# Side-chain changes in a minibinder for a putative restriction endonuclease domain

The starting design is a 68-residue minibinder that lays its second strand alongside a strand of its target, a putative restriction endonuclease domain-containing protein from the Bacteroidota/Chlorobiota group. All structures and outcomes here are computed predictions, untested by experiment.

Target: MPTTTTAKEEHQKRWQEIVGDPLLSDLPYKTETNHRGQIVLSPHQFSHSQLQRAIQKKLDAVMAGGEVFPECPITTGKGVRQADVTWASESRVRKMEGAGDPPTVAPEICIEVMSGSNDWDEMKEKRELYREAGAEEVWIVTEDGDVHFFAEEELQASGIAKEFPSEL

Starting design: GIKEYTEDEFVAKYMKHPDATYVVDVVKSDDPNITYFKIVSKDTKLKPGQQVFIKLTPKGHTFLVEDQ

Co-folded model of the target and the binder:
């Protein structure tokens, strides 16, 4: 009986083709793919690196367990996205290990640091994609260090990382 | 002509926002040590008919802008 390859499996295969190119591994860009499998390159800025580091340190400080992953690739129905910072429980990590590479299952918390472009429509799309992949919360951190927590709707505070501040 | 830029130079001249993304297609070259990425996104300040490539080598990358 023939088996139809899913869109997610096609994106996983496309991603493996991309990461297998040794020239791409040397680029100073965050690399993602879109729904057509095209390569999307995000220029890196020092201020974003500083925020990403601050978020990671604070997560390590407030979370009793789990793992923090920077630049975590997640296979979505519309391509591979790399969340800037993530946190996953031990059980979620095991599920992710069984969900292909990049995993089709997201960490419970996926965090994006906004660019100076302030394109909330792109952030809204990423929030939806991470939620569909199983993220429980998606956080958007502005360049000013304001933290916006989202589940189905915006929250006053994380229900998972309860001590995480709304300002960095 | 073809003009070659560092990333900082290209961003300053041709990007609306310094952190905007590039959507690219891979373009094979005859030299196995060179890969070109054609920038296909529409959020640049390019004139009609201009094309931009990221030229990637083991030593780094630059941006090539082809003027008509």
């Amino acid at each position: 009986m023939p088996t139809t390859t899913t869109a997610k499996e096609e994106h996983q295969k496309r991603w493996q083709e991309i990461v297998g190119d040794p020239l791409l591994s040397d680029l100073p860009y965050k690399t993602e793919t879109n729904h057509r499998g095209q390569i999307v390159l995000s220029p890196h800025q020092f201020s974003h690196s500083q925020l990403q580091r601050a978020i990671q340190k604070k997560l390590d400080a407030v979370m009793a367990g789990g793992e923090v992953f920077p630049e975590c690739p997640i296979t979505t129905g519309k391509g591979v996205r790399q969340a800037d910072v993530t946190w996953a429980s031990e059980s979620r990590v095991r599920k992710m290990e069984g969900a292909g590479d990049p995993p089709t299952v997201a960490p419970e918390i996926c965090i994006e640091v906004m660019s100076g472009s302030n394109d909330w429509d792109e952030m809204k799309e990423k929030r939806e994609l991470y939620r569909e992949a199983g993220a429980e919360e998606v956080w958007i951190v502005t360049e000013d260090g304001d933290v916006h927590f989202f589940a189905e709707e915006e929250l006053q505070a994380s229900g998972i990382a309860k001590e995480f501040p709304s300002e960095l | 002509g073809i003009k070659e830029y560092t990333e900082d130079e290209f961003v300053a001249k041709y990007m609306k926002h310094p952190d905007a993304t590039y959507v690219v297609d891979v373009v094979k070259s005859d030299d196995p040590n060179i890969t070109y990425f054609k920038i296909v996104s529409k959020d640049t300040k390019l004139k009609p008919g201009q094309q931009v490539f990221i030229k990637l080598t083991p030593k780094g990358h630059t941006f090539l802008v082809e003027d008509q």

Binder Y22 and V24 form backbone hydrogen bonds with target L41 and I39, while binder V23 and D25 meet target Q38. Around this pairing, binder F37 rests against target L24 and L27, binder E7 and H61 hydrogen-bond to target Y29, and the binder loop carrying D19 reaches target S115 to S117. Each round makes one change to the incumbent, the best binder so far.

1. Is E7->M a favourable change for binding? Result: neutral in the prediction, so the incumbent stays. In the binder's first helix, methionine gives up glutamate's hydrogen bond to target Y29 but still leans on that tyrosine, and binder F37 gains contact with target L41. The bond appears dispensable.

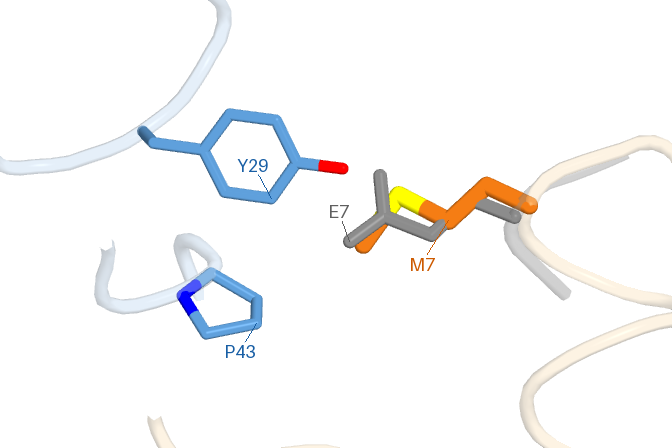
E7->M beside target Y29 and P43, with the old side chain gray, the new one orange and target residues blue. Only one of the repeated predictions is pictured each time, with dashes for its possible hydrogen bonds; only those that persist from model to model count as bonds in the text.

2. What does L56->V do to affinity? Result: it raises predicted affinity, and the variant becomes the incumbent. Leucine in the binder's fourth strand only grazes target L23 and L27, whereas valine settles against both. Valine is smaller, but its branched shape suits a strand and may fit this hydrophobic patch more neatly.

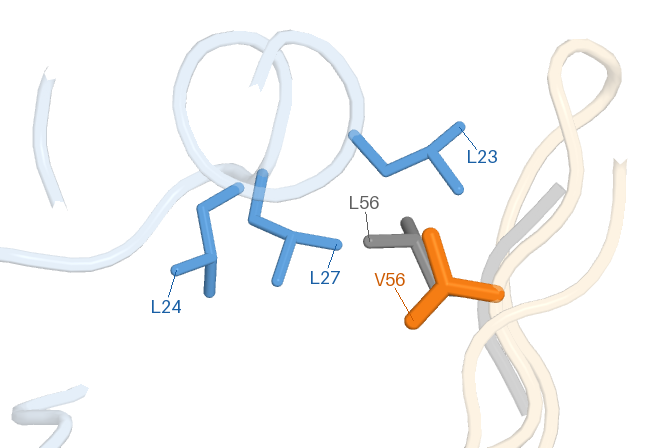
L56->V with target L23, L24 and L27.

3. In which direction does Y22->R push binding? Result: nowhere; predicted binding stays put, and Y22 remains. Arginine keeps the second strand's backbone bond to target L41, but trades tyrosine's packing against target Y29, L41 and P43 for a hydrogen bond to Y29. Other contacts shift too, and the new bond may offset the lost packing.

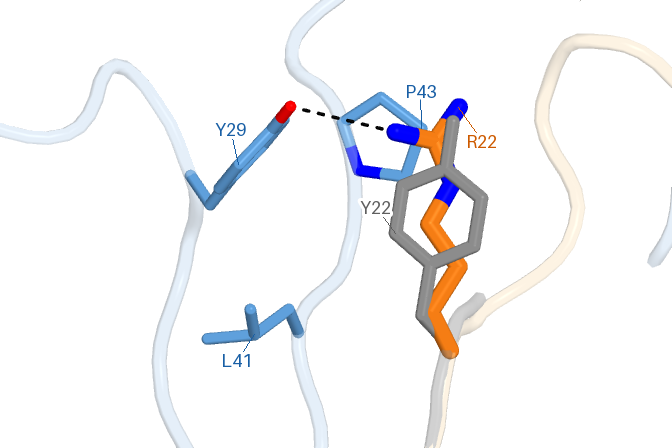
Y22->R with target Y29, L41 and P43.

4. Does V23->G tend to improve or spoil binding? Result: it is predicted to spoil it badly, and is dropped. Valine in the second strand presses against target Q38, while glycine merely brushes target I39 and V40. Besides removing a side chain, glycine adds flexibility, which probably unsettles the strand that pairs with the target.

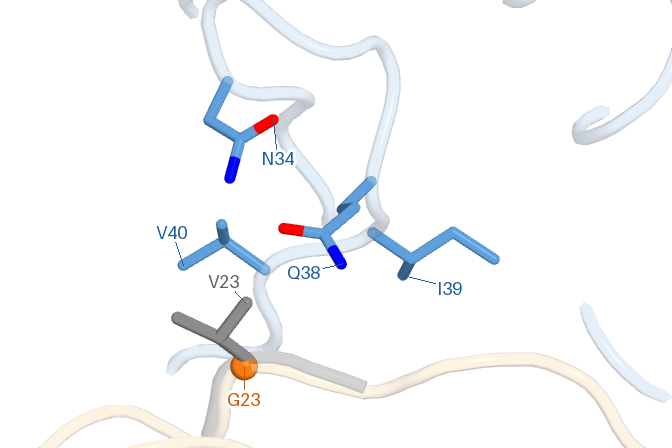
V23->G with target N34, Q38, I39 and V40.

5. Is I54->V predicted to strengthen or weaken binding? Result: predicted to weaken it, so I54 stays. Isoleucine in the fourth strand just reaches target L41, but valine has no consistent target contact, and binder Y22 loses touch with target P43. The extra carbon may fill space that supports the interface.

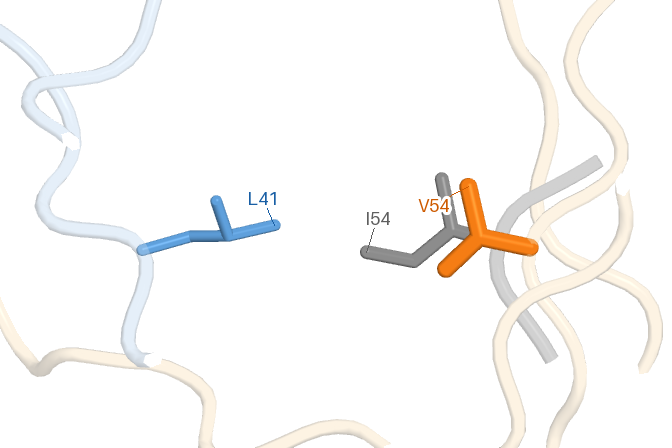
I54->V with target L41.

6. Which way does affinity move with T57->S? Result: predicted affinity holds level, and the incumbent stands. Both side chains make only glancing contact with target L23 from the fourth strand, so threonine's methyl group seems to matter little. Binder D19 gains contact with target G116 and S117, without evident benefit.

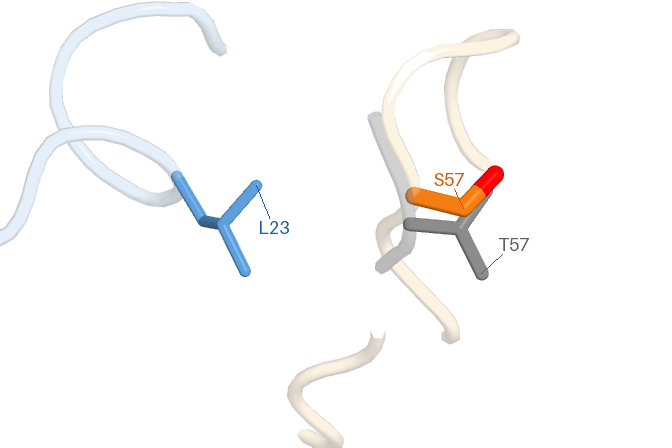
T57->S with target L23.

7. Does P58->F favour binding? Result: it is predicted neither to help nor to harm, and P58 stays. Proline in this binder loop skims target L23, and phenylalanine does no more. A large hydrophobic ring presumably adds little unless it is actually buried against the target.

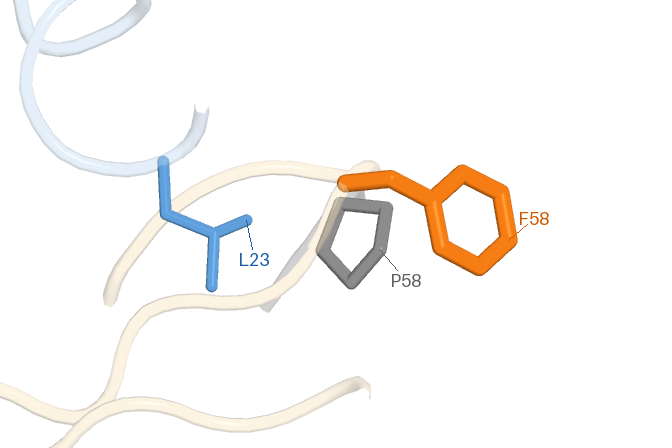
P58->F with target L23.

8. What effect does T21->P have on affinity? Result: computed affinity rises, giving a new incumbent. Proline sits against target V40 and S42, as threonine does, while binder H17 and D19 lose packing against target S117 and S115, respectively. The contacts do not explain the gain. One possibility is that proline stiffens the loop leading into the pairing strand.

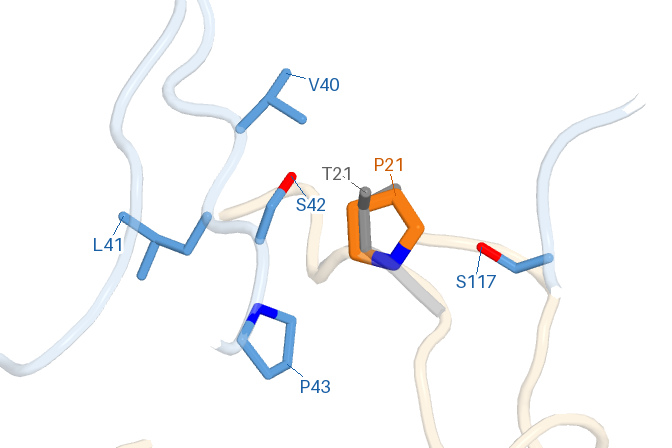
T21->P with target V40, L41, S42, P43 and S117.

9. Which way does D19->G push binding? Result: neither way in the prediction, so D19 is retained. In the incumbent, this loop aspartate hydrogen-bonds to target Q45 and the backbone of target G116 and S117, but lies near the like charge of target E143. Glycine makes just a backbone bond to target S117. Relief from repulsion may balance the lost bonds.

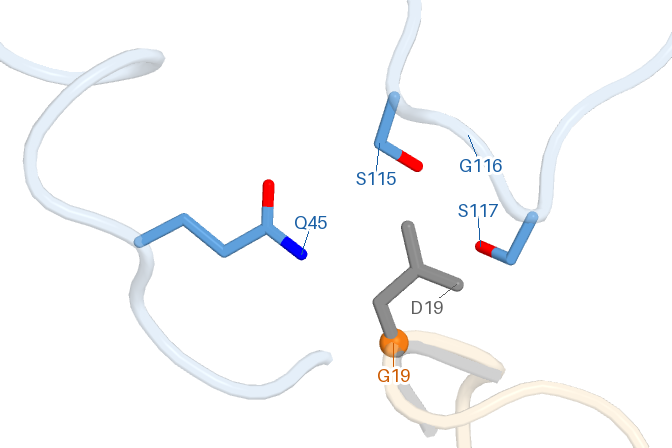
D19->G with target Q45, S115, G116 and S117.

10. Is F37->L likely to improve or spoil binding? Result: it improves modelled binding and joins the incumbent. Phenylalanine in the third strand lies against target L24 and I39 at this stage, and leucine keeps only L24. Meanwhile, binder D19 gains packing against target Q45 and a hydrogen bond to target S115. The smaller side chain may let the whole binder seat better.

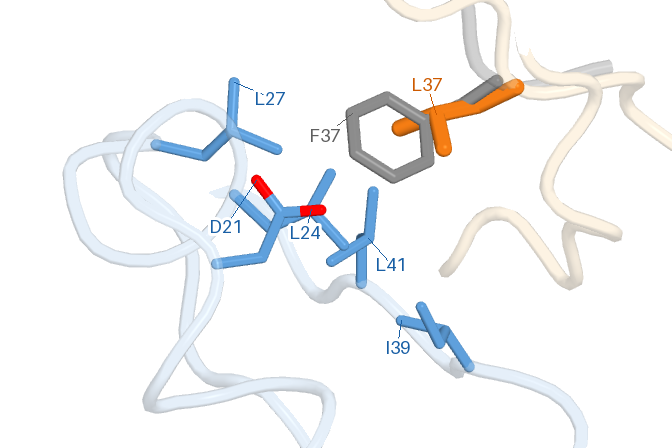
F37->L with target D21, L24, L27, I39 and L41.

11. Should D25->E strengthen or weaken binding? Result: neither; predicted binding is about the same, and D25 stays. Glutamate preserves the hydrogen bond from the second strand to target Q38 and adds some packing against it. Either length of acidic side chain seems able to serve this glutamine.

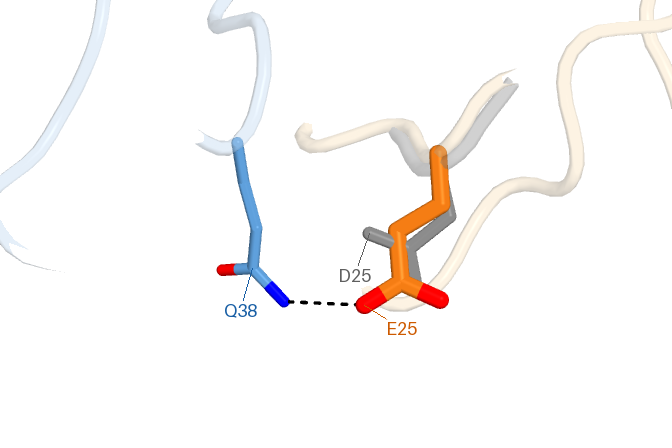
D25->E with target Q38.

12. In which direction does affinity move with D25->A? Result: sharply downward in the prediction, and the incumbent holds. Alanine's side chain cannot make aspartate's hydrogen bond to target Q38, and the variant cannot be placed reliably on the target. Since glutamate is tolerated, this polar contact looks important, though there are no trustworthy new contacts to compare.

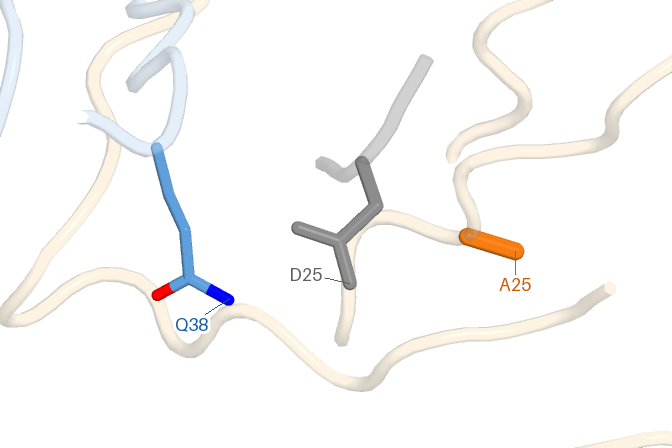
D25->A laid onto the earlier design's pose, with target Q38.

13. Is A20->Y favourable for binding? Result: the prediction is neutral, so A20 remains. Alanine and tyrosine both sit at the fringe of target P43 and S117, and the added bulk in this loop finds no firm contact. Binder D19 loses hydrogen bonds to target S115 and the S117 backbone, at no apparent cost.

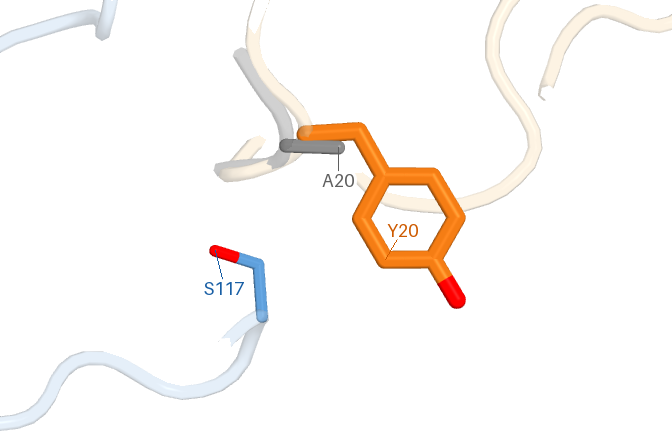
A20->Y with target S117.

14. What does G1->M do to affinity? Result: it leaves predicted affinity alone and is not kept. Neither residue makes lasting contact with the target from the start of the binder's first strand, which probably explains the indifference, although binder D19 does lose its packing against target G116.

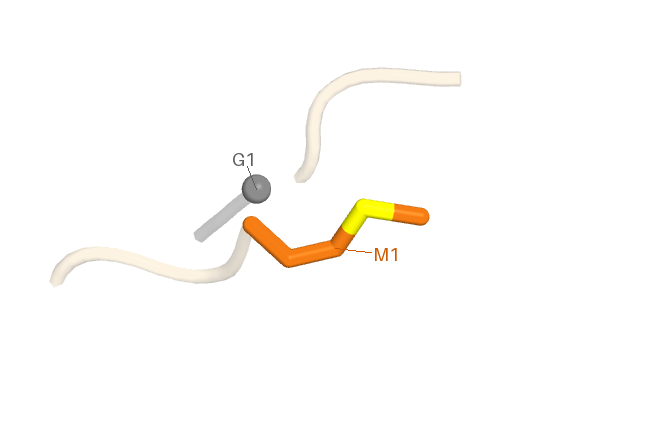
G1->M, with no target residue close enough to draw.

15. Where does D19->L push binding? Result: nowhere, as computed, and the incumbent is unchanged. Leucine keeps contact with target Q45 and a backbone bond to target S117, shedding both aspartate's other hydrogen bonds and its charge near target E143. Binder H17 picks up contacts with target G116 and S117. As with glycine, gains and losses may cancel.

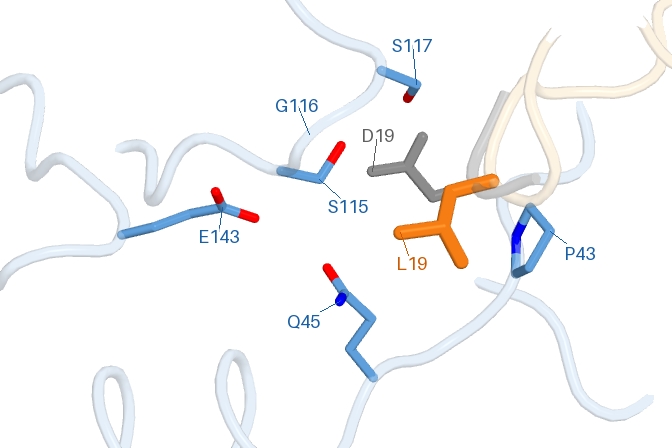
D19->L with target P43, Q45, S115, G116, S117 and E143.

16. Is the binder's V40->S expected to strengthen or weaken binding? Result: neither; predicted binding hardly moves, so valine stays. Both loop residues lie at the edge of target Q38, apparently too peripheral for polarity to matter much. Elsewhere, binder D25 gains packing against target Q38, while binder V24 loses it with target L41.

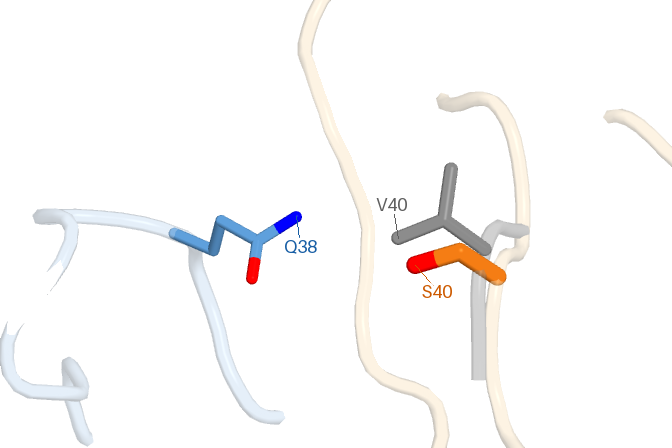
Binder V40->S with target Q38.

The best design overall is the incumbent from round 10, carrying L56->V + T21->P + F37->L. It ranks far above the start in predicted binding, and its interface is modelled with confidence.

Final design: GIKEYTEDEFVAKYMKHPDAPYVVDVVKSDDPNITYLKIVSKDTKLKPGQQVFIKVTPKGHTFLVEDQ

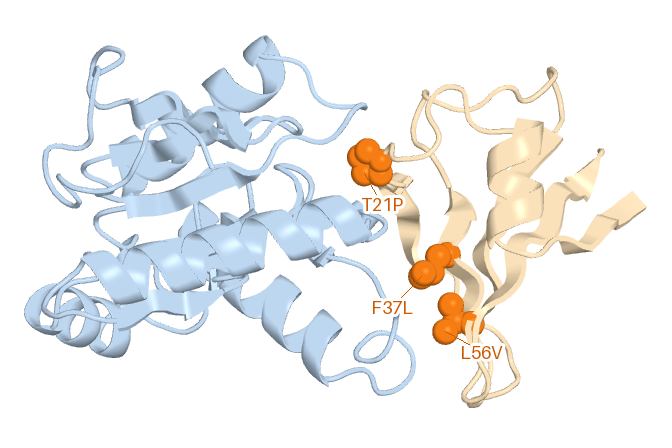
The final complex, with the target pale blue, the binder pale orange and the side chains that differ from the start as orange spheres.

So what does this target want? The predictions favour a binder strand paired with target I39 and L41 through the backbone at binder positions 22 and 24. Along that strand they favour valine over glycine at 23, and aspartate or glutamate at 25 to hydrogen-bond with target Q38. Proline is preferred at binder position 21, just before the strand. Against the target's leucine patch of L23, L24 and L27, compact hydrophobic side chains fare best among those tried: valine at binder position 56 and leucine at 37.

Smaller is not always better, however. The predictions argue against shortening binder I54 to valine, and strongly against glycine at 23 or alanine at 25. They are largely indifferent to the changes tried at binder positions 7 and 19, despite the hydrogen bonds there, and give no reward for aromatic bulk at loop positions 20 and 58.